Substitutions in a minibinder against a GCN5 family acetyltransferase

The target was a GCN5 family acetyltransferase from Bacillales, possibly a single domain of it: MISNSINLRNISIDDYSFVLSWSKDDSFCSANGWEKNRNPDEIYSWWAKLVTKTQENFIRMGIEINKKLIGYIDLACIKDNTAELGIAIGESSMWGKGIGSKSALCMIEYGSKNLGITIYNAETHESNTRSRRMLEKIGFKEISRVGTEEYLGMNDQLIQYQLKV

The starting design was an 86-residue minibinder: LSKETLETMYSFFNGQDSTLSSVVPLDLLKEVVELLNNNLDEFKEYIIKKFPDVDKEELDERIEIQMSFMDRKVYKRENGIDVPKF

Predicted starting complex, target first:
């Protein structure tokens, strides 16, 4: 059994091979709106832009387990002690193992300690029971249901969650 | 503000969010958000006149949530940021 020590770190160009493998995971692509059969060179160009992009009020960290990049986690729209939290786990075989909740708690600790964030917003699909249970387990509360988005081939309502720390 | 402008602001505020986020040009969304931010008291008066029985504290809370959501949508679209859903 692999030790589940999660490390949040900067993403890098050298992570490309991991990102390419996520683009071949049909379940991940469907759940996260990634284009299927995307050209590897287009994926490289996309990843290279993400690694080099500097964006005010935005932080993306890589989720690393045992030297493998398995996903990324975002703090976005950072303003007035508030941020939006987003996460992608690029290998669907890693879902349902507590990695998402542990990564979210690590990022919340980072944002609270280093950036003074006290309010975290998150968004998921109404039918995404796994993500909804995870958000509620770590203390998020539903605050609204605004918007829709395609999820698993169907238009689904978006649910907004908030955590005050 | 004109009645027509207030009705447009209400339509965006009360409309389906898929309409606001997926089909509305970014420049129009930004204009409506700016109008709401700059005319909040007048917009509240319009809502109260339209729905006299509305709970004013609940209305304030709903507006705060909706404005935060719309501001984040504008930020993400302006900067080409795709924050993954949880």

Nothing was measured at the bench; all structures and outcomes here are computed predictions.

The first round changed the binder's tyrosine 75 to histidine. From helix 3, the tyrosine rested against the target's Cys77 and hydrogen bonded to the backbone of its Glu56. Predicted affinity was essentially unchanged, and the starting design was kept. Histidine retained the Cys77 contact without the hydrogen bond, suggesting that the bond contributed little.

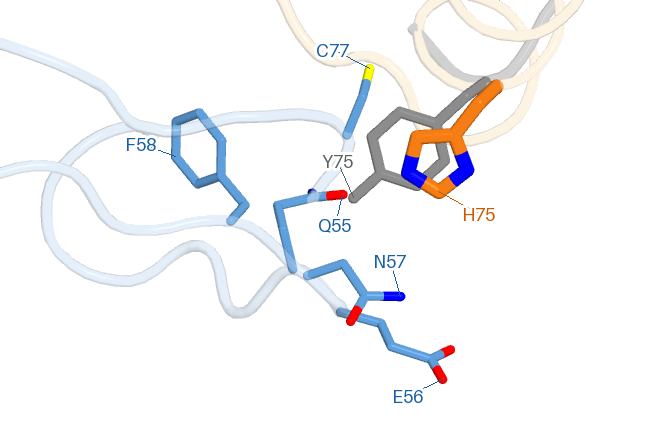
Tyrosine 75 to histidine, with the old side chain in gray, the new one in orange, and target residues including Glu56 and Cys77 in blue. Here and below, any dashes link polar atoms that lie close in one sampled model; only those that persist from model to model count as bonds in the text.

The second round took the same tyrosine 75 to isoleucine. This too performed about as well as the start in silico and was not adopted. Isoleucine still lay against the target's Cys77, but the Glu56 bond disappeared, as did the hold of the binder's Asn79 on the target's Gln55. Simple packing seemed sufficient at position 75.

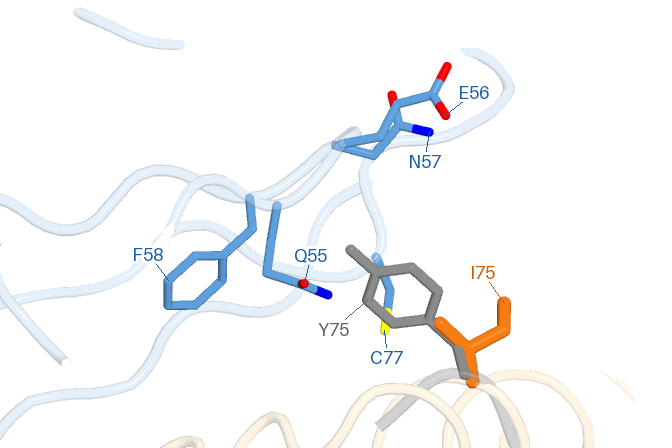
Tyrosine 75 to isoleucine, near the target's Gln55, Glu56 and Cys77.

Next came two loop substitutions, serine 18 to leucine and isoleucine 81 to lysine. The serine only grazed the target's Thr148, whereas the isoleucine packed against its Gln55 and Phe58. Predicted affinity decreased sharply. The variant could not be placed on the target with confidence, so it offered no contacts to interpret. Putting a charge where a hydrophobic side chain had met Phe58 was a plausible cause, but neither change was tested alone.

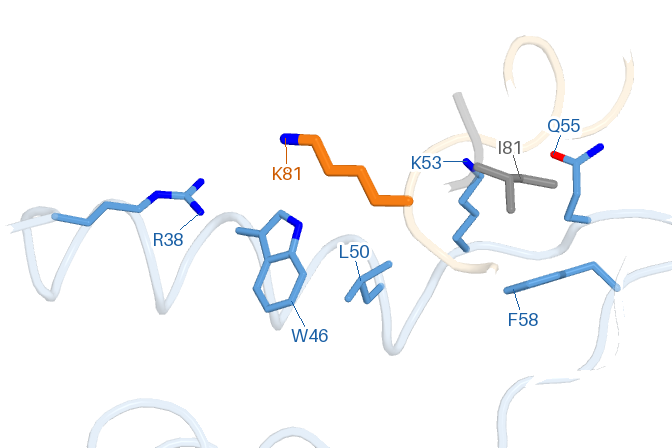
Isoleucine 81 to lysine, with the variant laid onto the earlier design's pose near the target's Lys53, Gln55 and Phe58.

Round four changed glutamine 66 to asparagine and phenylalanine 69 to isoleucine, both in helix 3. The glutamine had just reached the target's Val146, and the phenylalanine lay on Val146 and Gln160. The pair outperformed the start in silico by a wide margin and became the best design so far. Isoleucine kept both packing partners, while asparagine hydrogen bonded to the target's Ser144. The binder's Arg62 gained bonds to Ser144 and the target's Ile143 backbone, and the backbone of its Gly80 bonded to the target's Lys53. Smaller side chains may have let the helix settle against this strand, though the credit could not be divided between them.

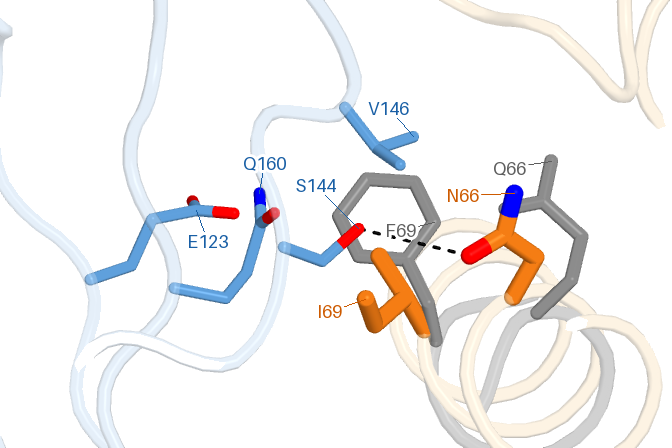
Glutamine 66 to asparagine and phenylalanine 69 to isoleucine, with the target's Ser144, Val146 and Gln160.

On that background, round five changed the C-terminal phenylalanine 86 to aspartate. The ring sat among the target's Leu85, Ile87, Ala104, Ala122, Met134 and Leu135, with its backbone bonded to Glu123 and Ser131. The substitution was expected to hurt. The binder shifted, its Arg62 and Asn66 lost their hydrogen bonds, and the aspartate ended up near the target's like-charged Glu35 and Glu42. A hydrophobic pocket probably could not pay for burying a carboxylate.

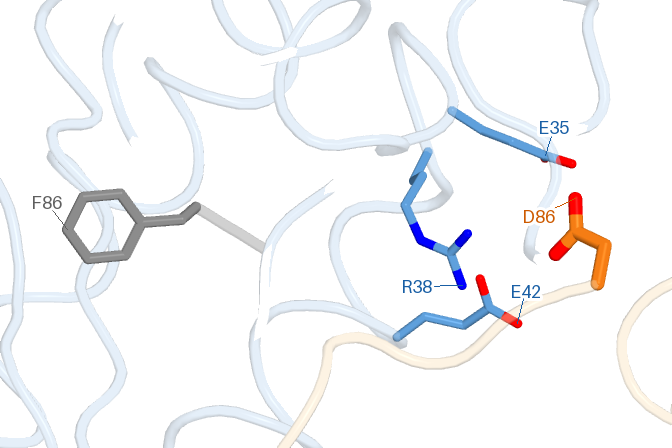
Phenylalanine 86 to aspartate, with the old binder laid onto the new pose near the target's Glu35, Arg38 and Glu42.

Round six combined two loop changes, serine 22 to threonine and proline 84 to aspartate. The serine brushed the target's Thr148 and Glu149, and the proline nestled against its Tyr72, Gly86, Ile87 and Ala88. Predicted affinity held about level, and the pair was not kept. Threonine made little contact. Aspartate retained some packing and hydrogen bonded to Tyr72 and, backbone to backbone, to Ile87, gains perhaps offset by repulsion from the target's Asp74.

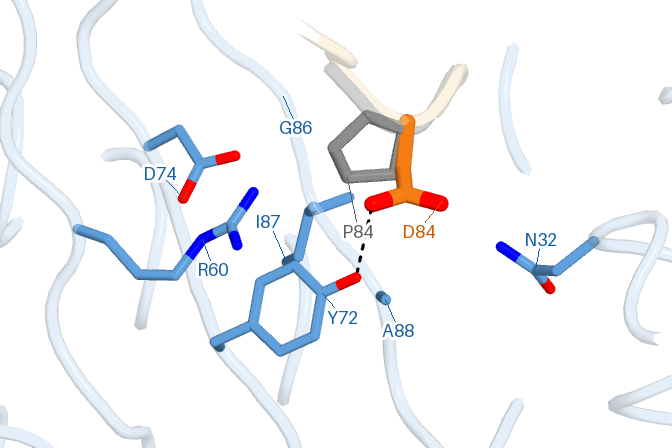
Proline 84 to aspartate, with the target's Tyr72, Asp74, Ile87 and Ala88.

In the same tail, round seven changed aspartate 82 to tyrosine. The aspartate's contact was a hydrogen bond from its backbone to the target's Arg60. The variant underperformed badly in silico. That bond survived, but the bonds from the binder's Arg62 and Asn66 were lost. Removing a negative charge near an arginine might have mattered, though the local contacts did not explain so large a drop.

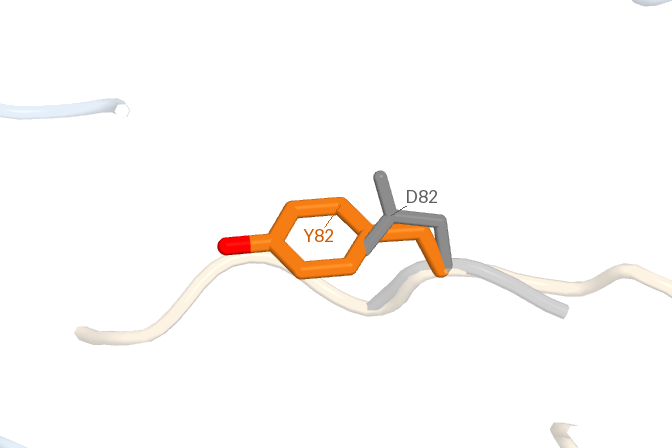
Aspartate 82 to tyrosine, with no target residue close enough to be drawn.

Round eight paired serine 18 to isoleucine with valine 83 to asparagine. Both loop residues made only glancing contacts, the serine with the target's Thr148 and the valine with a patch including its Phe58, Ala76 and Glu84. Predicted affinity decreased. Isoleucine found no stable partner, and the asparagine backbone bonded to the target's Trp46 in a shifted pose that cost helix 3 some of its hydrogen bonds. A polar amide may have suited that patch poorly, but either substitution could have been responsible.

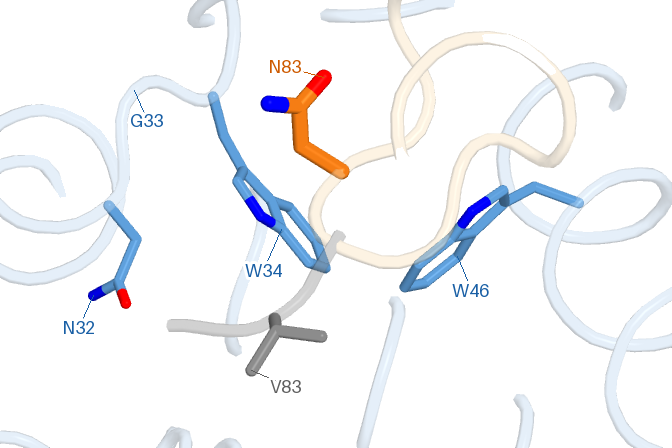
Valine 83 to asparagine, with the old binder laid onto the new pose near the target's Asn32, Trp34 and Trp46.

Round nine changed phenylalanine 43 to leucine in helix 2, where the ring had no consistent contact with the target. Predicted affinity increased, and this became the best design so far. Leucine made no lasting contact either, but the binder's Ser22 now formed a backbone-to-backbone bond with the target's Thr148 and both bonded to and packed against its Glu149. The effect was presumably indirect, perhaps through repacking within the binder that repositioned the loop.

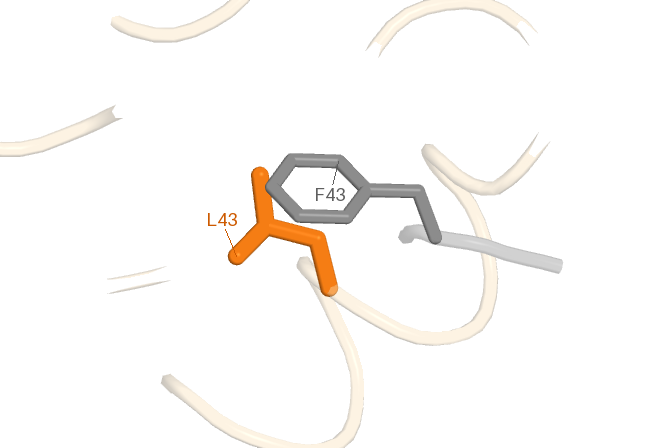
Phenylalanine 43 to leucine, with no target residue near enough to be shown.

With Leu43 carried forward, round ten changed serine 21 to glutamate in that loop and isoleucine 65 to phenylalanine in helix 3. The serine skimmed the target's Thr148, and the isoleucine leaned on its Ile143. Together they were expected to hurt considerably. Phenylalanine reached the target's Gln160 as well as Ile143, but glutamate held no contact and the binder's Ser22 lost its grip. Either a charge in the loop or extra bulk under the helix could have disturbed the fit.

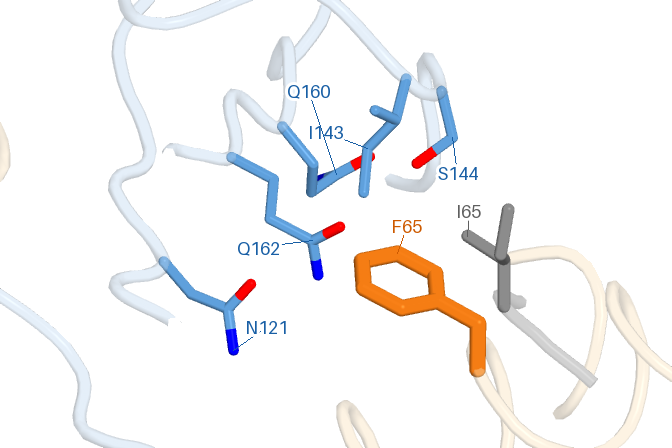
Isoleucine 65 to phenylalanine, with the target's Ile143, Ser144 and Gln160.

Round eleven took lysine 73 to isoleucine in helix 3. The lysine formed a salt bridge with the target's Glu123 and lay along its Val146. In silico, the variant underperformed the best design so far. Isoleucine maintained neither contact, and the binder's Ser22 also let go. The position appeared to need both the reach and the charge of lysine.

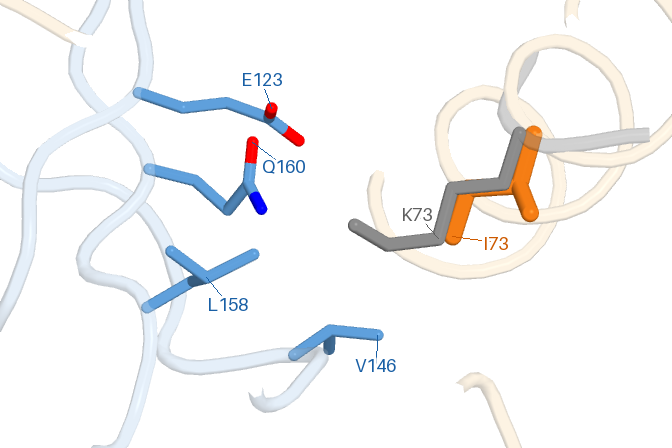
Lysine 73 to isoleucine, with the target's Glu123 and Val146.

Round twelve changed serine 21 to tyrosine and, in the tail, lysine 85 to aspartate. While the serine lightly touched the target's Thr148, the lysine formed salt bridges with its Glu123 and Glu149 and packed against His125 and Leu158. A large decrease in predicted affinity followed. Tyrosine lay on the target's Val146, and the binder's Ser22 contacts vanished. Aspartate hydrogen bonded to His125 but faced both glutamates, so repulsion was a likely contributor, although the loop change could have shared the blame.

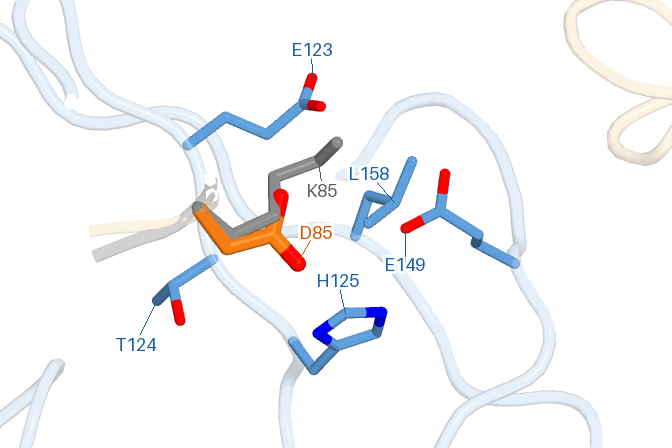
Lysine 85 to aspartate, with the target's Glu123, His125 and Glu149.

Round thirteen changed glycine 15 to lysine and isoleucine 69 to tyrosine. The loop glycine bonded backbone to backbone with the target's Gly147, and the isoleucine sat on its Val146 and Gln160. This pair greatly underperformed in silico. Lysine lost the backbone bond, and the binder's Ser22 again came away, while tyrosine kept the same partners as isoleucine. The loop may have needed glycine's conformational freedom, or the ring may have crowded the helix.

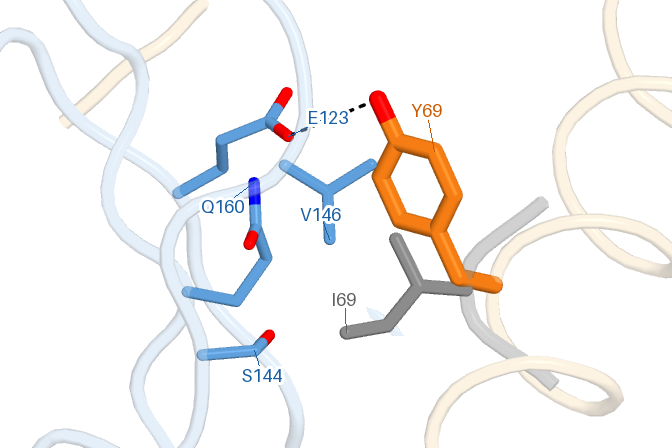
Isoleucine 69 to tyrosine, with the target's Ser144, Val146 and Gln160.

Round fourteen changed serine 21 to leucine, beside the target's Thr148, and lysine 85 to serine, between its Glu123 and Glu149. The combination was expected to hurt. The new serine hydrogen bonded to Glu149 but could not replace the salt bridges. Leucine only brushed the target's Val146 and Gly147, and the binder's Ser22 contacts were lost, leaving a possible cause at either site.

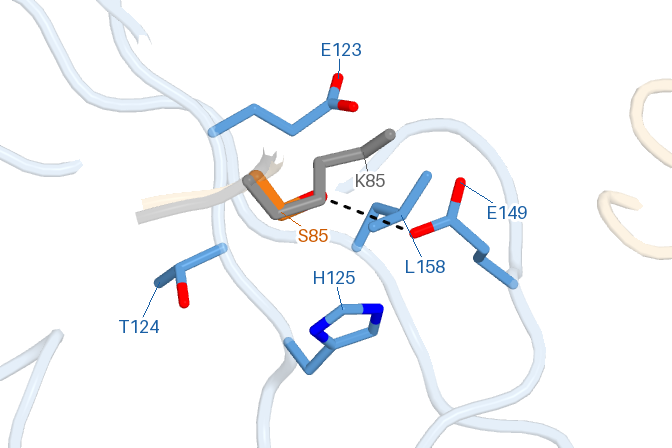
Lysine 85 to serine, with the target's Glu123, His125 and Glu149.

Round fifteen made serine 21 to leucine on its own, again replacing a faint contact with the target's Thr148. Predicted affinity decreased here too. Leucine packed against the target's Gly147, but the neighboring binder Ser22 lost its contacts, apparently a poor trade. Since this substitution alone was enough for a decrease, the previous result could not be pinned on removing the binder's Lys85.

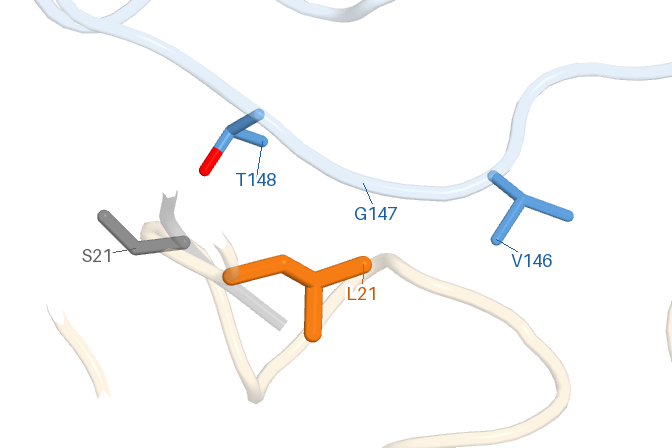
Serine 21 to leucine, with the target's Val146, Gly147 and Thr148.

Round sixteen changed arginine 62 to glutamine in helix 3, where the arginine hydrogen bonded to the target's Ile143 backbone. The variant underperformed in silico. Glutamine merely grazed the target's Ser144 and Val146 and was probably too short to make the same bond. The binder's Ser22 contacts disappeared as well, as they had in every variant of this design, so they may simply have been fragile.

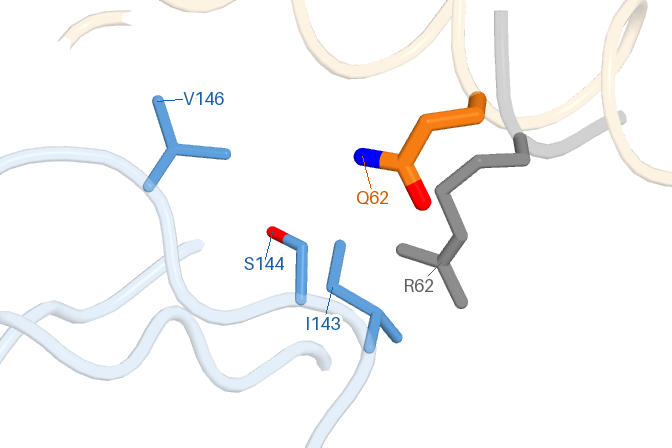
Arginine 62 to glutamine, with the target's Ile143, Ser144 and Val146.

The best design overall came from round nine and far outperformed the start in silico, with a confidently predicted interface. It carried glutamine 66 to asparagine, phenylalanine 69 to isoleucine and phenylalanine 43 to leucine.

Its sequence was: LSKETLETMYSFFNGQDSTLSSVVPLDLLKEVVELLNNNLDELKEYIIKKFPDVDKEELDERIEINMSIMDRKVYKRENGIDVPKF

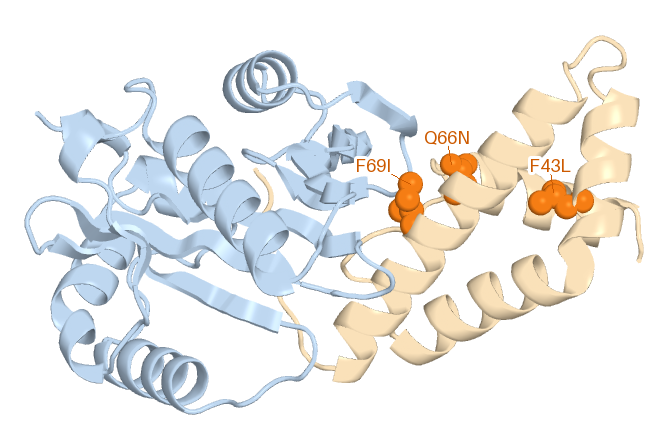
The final complex, with the target in pale blue, the binder in pale orange, and side chains that differ from the start as orange spheres.

The predictions favored a binder that held this target through its tail, helix 3 and an early loop. In the tail, they favored hydrophobic Phe86 in the pocket around the target's Leu85 and Met134, and aspartate over tyrosine at 82. Paired substitutions suggested, less firmly, nonpolar residues at 81 and 83 and a positive charge at 85, facing the target's Glu123 and Glu149. Along helix 3, they favored long, basic Arg62 and Lys73, with compact Asn66 and Ile69 together against the target's Ser144 and Val146, while position 75 tolerated varied side chains. Away from the interface, leucine was preferred to phenylalanine at 43. The changes to avoid were an acid at 86, shorter neutral residues at 62 or 73 and a bulky side chain at 21, and probably also an acid at 85 or the loss of the binder's Gly15.